Reading side chains at a nanobody interface with acyl-CoA thioesterase

The surface this nanobody covers on a bacterial acyl-CoA thioesterase is made mostly of beta strands, together with the chain's N-terminal tip and a short stretch of helix. It offers nonpolar side chains, exposed backbone groups and a few acidic residues.

The target sequence is: MQHLYPVTIRETHIDSLGHVNNAVYLTLFEEARWEWITAGGYGLEQIRQYKQSPVILDVTAKFLREVHLREEVVIESRLISYEGKIAKLEQDMLRTDADGGKTVCCAAVFTMGFFDLEARKLIAPTPRWKRALGLPE

The starting nanobody is: QLQLVESGGGLVQAGGSMRLSCAASRNVAGLQMGWHRQAPGKQRELVAKIIRKYPAYADSVKGRFTISRDNTKNTVYLQMNSLKVEDTAVYYCAAYDFKTRETYWGQGTQVTVSS

Here is the predicted structure of the unmutated complex.
Amino acid sequence: MQHLYPVTIRETHIDSLGHVNNAVYLTLFEEARWEWITAGGYGLEQIRQYKQSPVILDVTAKFLREVHLREEVVIESRLISYEGKIAKLEQDMLRTDADGGKTVCCAAVFTMGFFDLEARKLIAPTPRWKRALGLPE
Amino acid sequence: QLQLVESGGGLVQAGGSMRLSCAASRNVAGLQMGWHRQAPGKQRELVAKIIRKYPAYADSVKGRFTISRDNTKNTVYLQMNSLKVEDTAVYYCAAYDFKTRETYWGQGTQVTVSS
């Protein structure tokens, strides 16, 4: 099931032209991922305890529609695949149109690994990390 | 404090439809509202959730169930269509507060789907 993260666009998100800067979309996607994994039981506390952390390896983003100051949007996050040591995530920033339809304002695909901080290498997902992502253990 | 009261459960034949309601004791516009279910001898599972106007569904109910909300009535609905015997469970309304990470639960309403 997709994770949903509500965002209201604030003055700190817009540039001098009144638009959300491209890098700000990535910052908001990161906030959504932090809330997602924390709610799933693998947030900063677990990273510190187990010394194992998700890491982003790459991203492809499409900037499709402008969002404006005070606009209320939702970031939808979902796991596409987890094969071996490599996960693919999809994150979309969505606006609800006046008629109740959805518009994708920004869409991104992230490649993610799970990094062992002591061994300093990517590892297969642990049962606790799988549970946080809603995967069968 | 937040109180949630479910209604609308009962007995329905397979293939039938049913609508559950969840009345909240205060404003829930900023909360993630959801429905969970628990069949006898099974773990409670998330069925559907909604934040603002954005729903999400478990694969087992996608296309058959619809979650909606009416913030003016502080009420959340679950429309269940094409019901199967496997949908037999106690259905619980839940509210999640992003600020506190607390979850509030209703007492549940029984849904029984007969063949």

Residues are numbered sequentially along each chain, without an antibody numbering scheme. All structures and binding outcomes here are computed, and none is measured.

In the starting model, the binder's CDR2 loop lies across the target's N-terminus and strands, framework residue L46 rests against target M1, and CDR3 reaches the helix bearing target E35 and T38. Each design is made from the best sequence so far, called the baseline, and is compared with it.

What happens when K49Y puts an aromatic ring in the binder's CDR2? The design is predicted to bind more weakly than the starting baseline. Binder K49 lies against target M1 and donates a hydrogen bond to the backbone of target Q2. Lysine suits this double role because it has a flexible hydrocarbon stem and a polar tip, and a rigid tyrosine may be unable to do both jobs. The variant has no reliable modelled pose, so this is an inference from the old contacts. K49 stays.

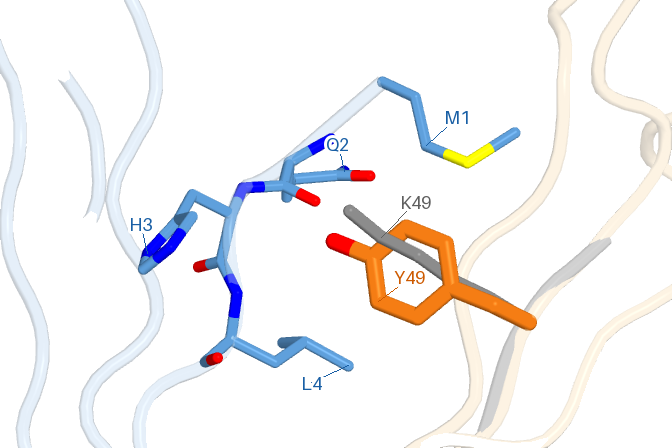
K49Y is overlaid on the baseline pose, with the old side chain in gray, the new one in orange, and target M1, Q2, H3 and L4 in blue. These views use one predicted model apiece and draw its polar contacts as dashes; the discussion ignores those that don't recur across predictions.

How does the binder fare with R101T in CDR3? It is predicted to bind worse, and the edit is dropped. Binder R101 forms a salt bridge with target E35 and leans on target T38 in the helix. Threonine is short and neutral, so it cannot supply that charge pair. Its own placement is uncertain, but the loss of charge and reach is a reasonable explanation.

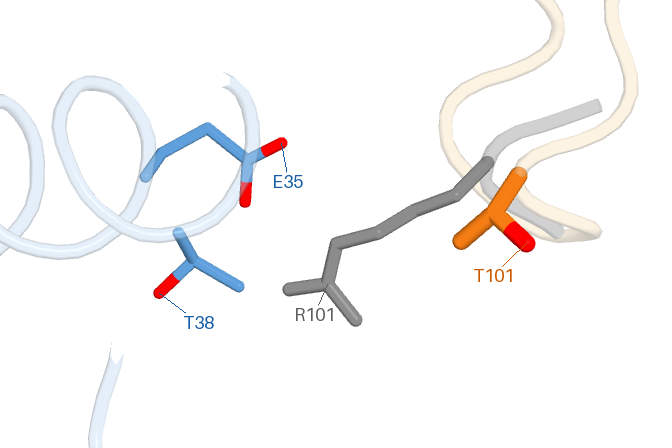
R101T is superimposed on the baseline pose beside target E35 and T38.

What does R52N do in CDR2? Binding is predicted to be weaker. Binder R52 is richly connected: it touches target P6 and E72, hydrogen bonds to T8 and the backbone of V7 and V73, and forms a salt bridge with E72. Asparagine can also donate hydrogen bonds, but it is probably too short to span these partners. The modelling does not settle on an arrangement for the variant, and R52 is kept.

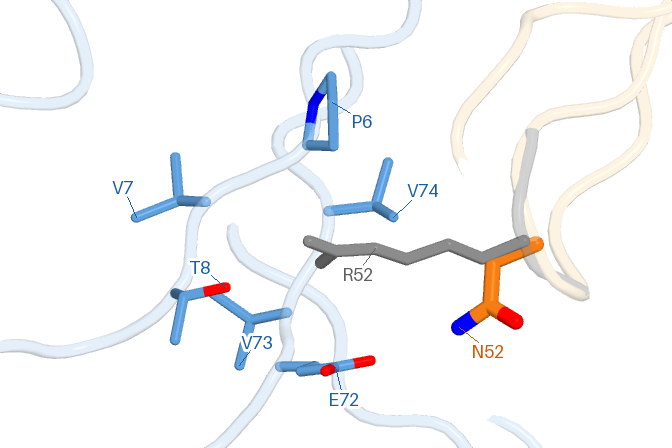
R52N is laid onto the baseline pose among target P6, V7, T8, E72, V73 and V74.

What is the effect of A56F, also in CDR2? This design is predicted to bind worse than the baseline. The methyl group of binder A56 sits against target M1, which binder L46 and K49 also touch. Phenylalanine often pairs well with methionine, but there may be too little room for a ring here. Without a dependable pose, crowding remains a guess. The alanine stays.

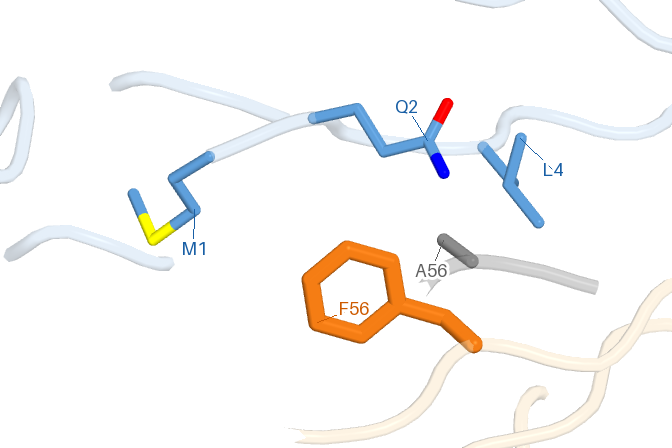
A56F is shown with target M1, Q2 and L4.

How does Y96L in CDR3 compare with the baseline? It is predicted to bind more weakly and is set aside. Binder Y96 hydrogen bonds to target E35, the same glutamate that binder R101 engages. Leucine remains hydrophobic but has no hydroxyl to offer a carboxylate. That missing donor could account for the result, although the variant cannot be placed with confidence.

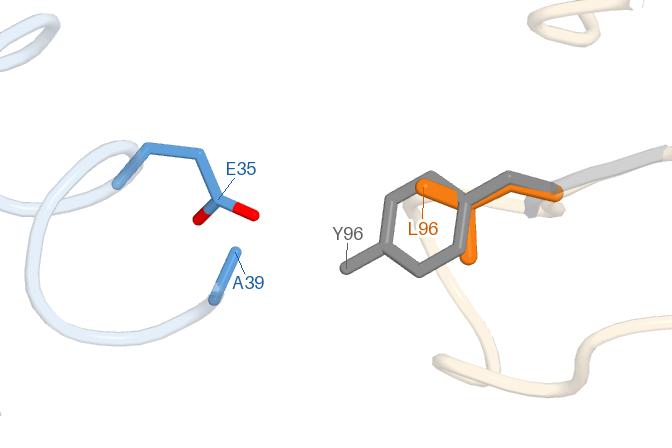
Y96L is overlaid on the baseline pose near target E35 and A39.

What follows when R52L makes this CDR2 position nonpolar? The binder is predicted to bind worse, so the baseline is unchanged. Leucine might imitate the arginine stem against target P6, but its side chain cannot hydrogen bond to target T8 or the backbone of V7 and V73. No trustworthy pose emerges. Read alongside R52N, the result suggests that the site favors length and polarity together.

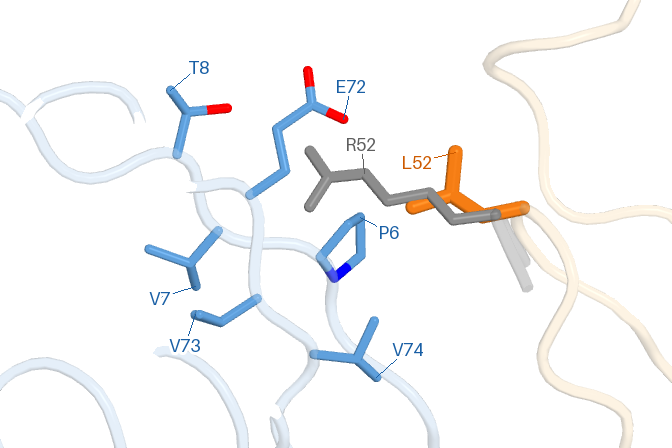
R52L is shown amid target P6, V7, T8, E72, V73 and V74.

What about K49R, which exchanges one basic CDR2 residue for another? The prediction is again weaker binding, and lysine is retained. Arginine preserves the positive charge, so charge alone seems not to explain what binder K49 does at target M1 and Q2. A broad, flat guanidinium group may fit beside the Q2 backbone less well than a compact amine, though the new contacts are unresolved.

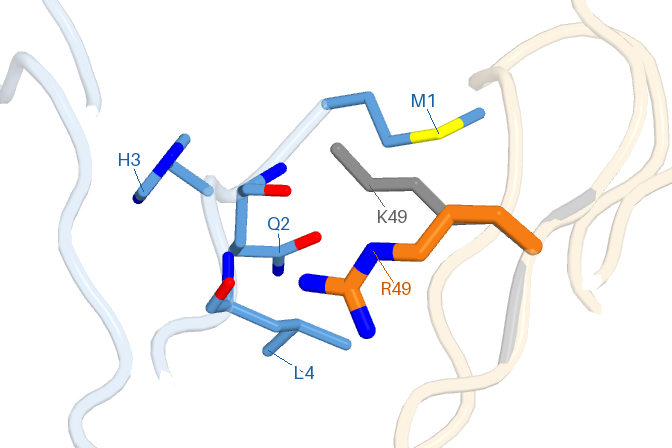
K49R is superimposed on the baseline pose next to target M1, Q2, H3 and L4.

How does the binder respond to P55A in CDR2? It is predicted to bind more tightly, and this design becomes the baseline. Binder P55 only grazes target L4, and A55 makes no consistent contact with the target, so direct contacts do not explain the gain. Proline restricts the backbone, and in this sequence alanine may let neighboring loop residues settle differently.

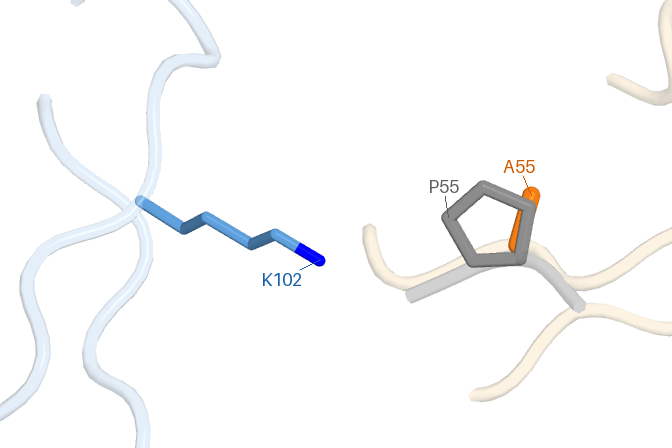
P55A is shown with target K102.

What comes of V28I/R101Y, which changes CDR1 and CDR3 together? The pair is predicted to bind much worse than the new baseline, and neither edit is kept. Binder V28 has no lasting contact with the target, whereas binder R101 pairs with target E35. Tyrosine lacks the charge for that salt bridge, which fits the earlier result with threonine. Still, the variant's pose is uncertain, and an effect of V28I on the shape of CDR1 cannot be separated out.

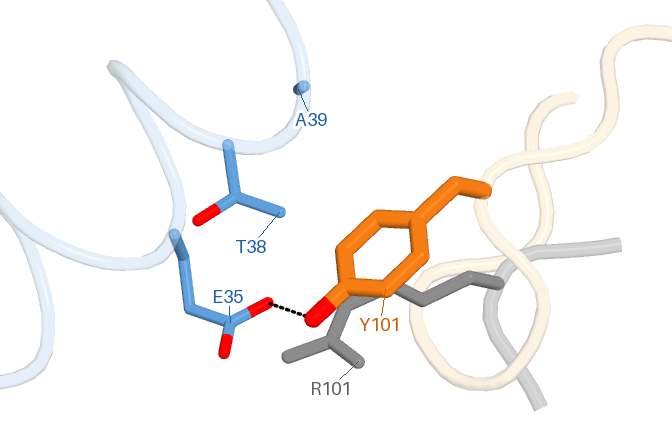
R101Y is shown beside target E35, T38 and A39.

Where does R52S in CDR2 leave the design? It is predicted to bind far more weakly, and arginine stays. In this baseline, binder R52 still links target V7 and T8 with E72 and V73. Serine has a hydroxyl but very little reach, and the variant finds no convincing pose. An amide, a hydrocarbon and a small alcohol have each fallen short here, plausibly because none carries hydrogen bond donors at the end of a long arm.

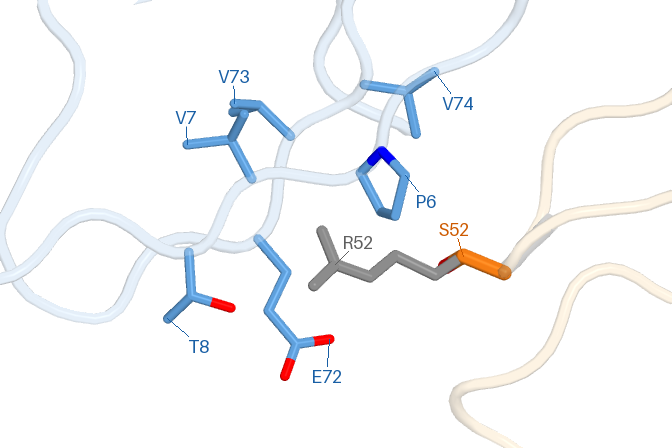
R52S is laid onto the baseline pose among target P6, V7, T8, E72, V73 and V74.

What happens when Y54F/Y96R replaces a tyrosine in each of CDR2 and CDR3? Predicted binding is much worse, and both edits are discarded. In the current baseline, binder Y54 rests against target V74, L94 and K102, while binder Y96 only brushes target E35. Phenylalanine could in principle keep that packing, and arginine could pair with the glutamate, so the old contacts do not readily explain so large a drop. With no reliable new pose and neither edit tested alone, the cause stays open.

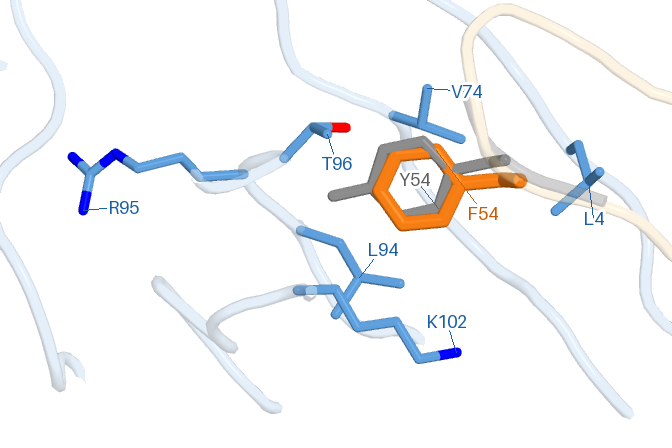
Y54F is shown with target L4, V74, L94, R95, T96 and K102.

What does Q32F in CDR1 do? The design is predicted to bind much more weakly, so glutamine is kept. Binder Q32 makes only glancing contact with target L4, and the position of the new ring is undetermined. Such a slight contact hardly explains the size of the loss. One possibility is that phenylalanine disturbs the nearby binder loops that do meet the target.

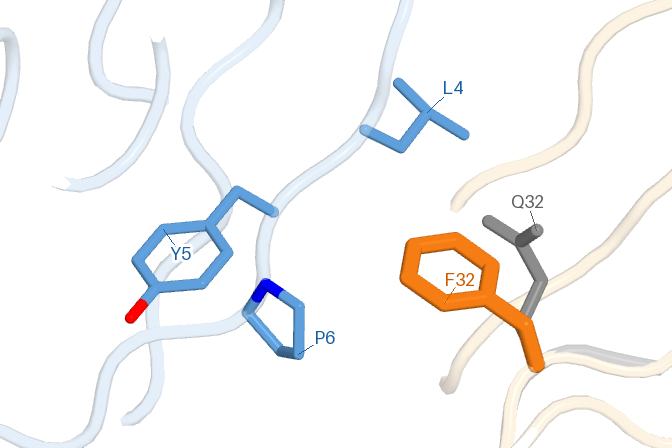
Q32F is overlaid on the baseline pose near target L4, Y5 and P6.

How does K49P in CDR2 turn out? It is predicted to bind far worse and is not carried forward. Binder K49 now lies along both target M1 and L4 while hydrogen bonding to the Q2 backbone. Proline has neither the reach nor the donor, and it may also distort the binder's own backbone. The variant has no well-defined pose, but the results for tyrosine, arginine and proline all fit a preference for lysine's slender shape and terminal amine.

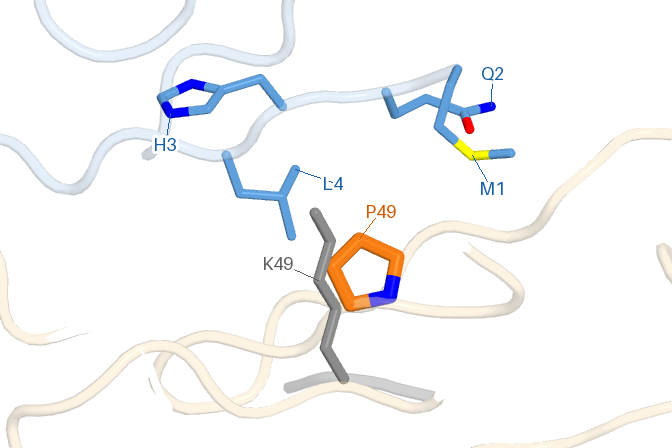
K49P is shown beside target M1, Q2, H3 and L4.

What is the effect of I51V, which shortens a CDR2 side chain by one carbon? The design is predicted to bind much more tightly and becomes the baseline, now carrying I51V/P55A. Binder V51 touches target L4 and P6 just as isoleucine does, while neighboring binder R52 gains a contact with target V74. Valine keeps the branched, nonpolar character that suits this patch, and its smaller size may let the loop sit closer to the strands. An edit's effect can thus show up at the residue next door.

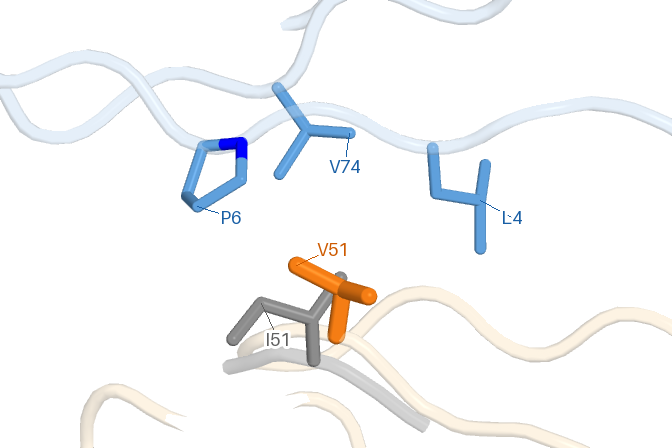
I51V is shown with target L4, P6 and V74.

What results from Y54I/A55P, which changes adjacent CDR2 residues and restores the starting proline? The pair is predicted to bind better than the baseline, and both edits are kept. Binder Y54 contacts target V74, L94, T96 and K102, with hydrogen bonds to T96 and the backbone of R95 and T96. I54 gives up those bonds and the T96 contact but still nestles against V74, L94 and K102, whose hydrocarbon portions suit an aliphatic side chain. Binder position 55 only skims target L4 as either alanine or proline.

Elsewhere, binder R52 loses its salt bridge with target E72, so the predicted gain comes despite lost polar contacts. A better nonpolar fit or a stiffer loop could be responsible, but the contacts do not settle this, and neither edit can take the credit alone.

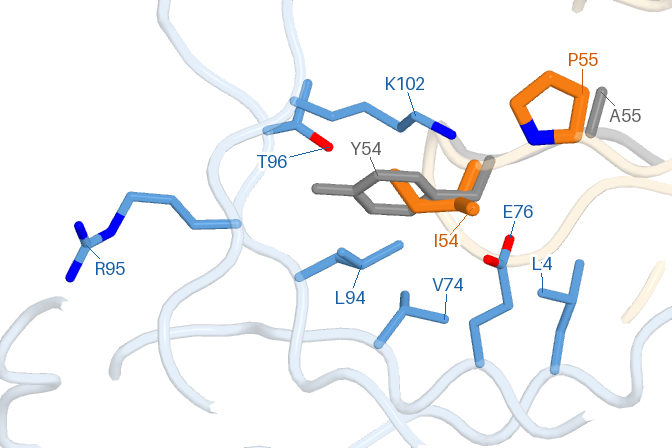
Y54I/A55P is shown with target L4, V74, E76, L94, R95, T96 and K102.

The best design of the series differs from the start by I51V/Y54I, with position 55 back at proline. It is predicted to bind much more tightly than the starting nanobody, and its interface is modelled with confidence.

Its sequence is: QLQLVESGGGLVQAGGSMRLSCAASRNVAGLQMGWHRQAPGKQRELVAKIVRKIPAYADSVKGRFTISRDNTKNTVYLQMNSLKVEDTAVYYCAAYDFKTRETYWGQGTQVTVSS

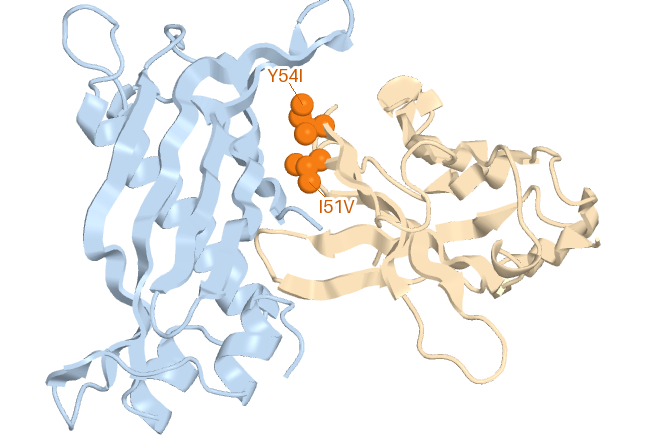
The whole final complex is shown with the target in pale blue, the binder in pale orange, and the I51V/Y54I side chains as orange spheres.

The predictions favor a binder whose CDR2 combines long polar side chains with compact nonpolar ones. Lysine at binder position 49 lies along target M1 and L4 and reaches the Q2 backbone. Arginine at 52 hydrogen bonds to target T8 and the backbone of V7 and V73, contacts that persist even without the E72 salt bridge. Valine at 51, the clearest single gain, covers target L4, P6 and V74. Isoleucine at 54, tested only with proline at 55, meets target V74, L94 and K102.

Around that center, the predictions favor a small alanine at binder position 56 beside target M1, and tyrosine at 96 with arginine at 101 to give target E35 a hydrogen bond and a countercharge. Binder L46, K53 and F98 also touch the target, but their alternatives are untested. The changes to avoid, as far as these models go, are replacing K49 even with arginine, shortening R52, removing the polar partners of target E35, and putting a bulky ring at binder position 32 or 56.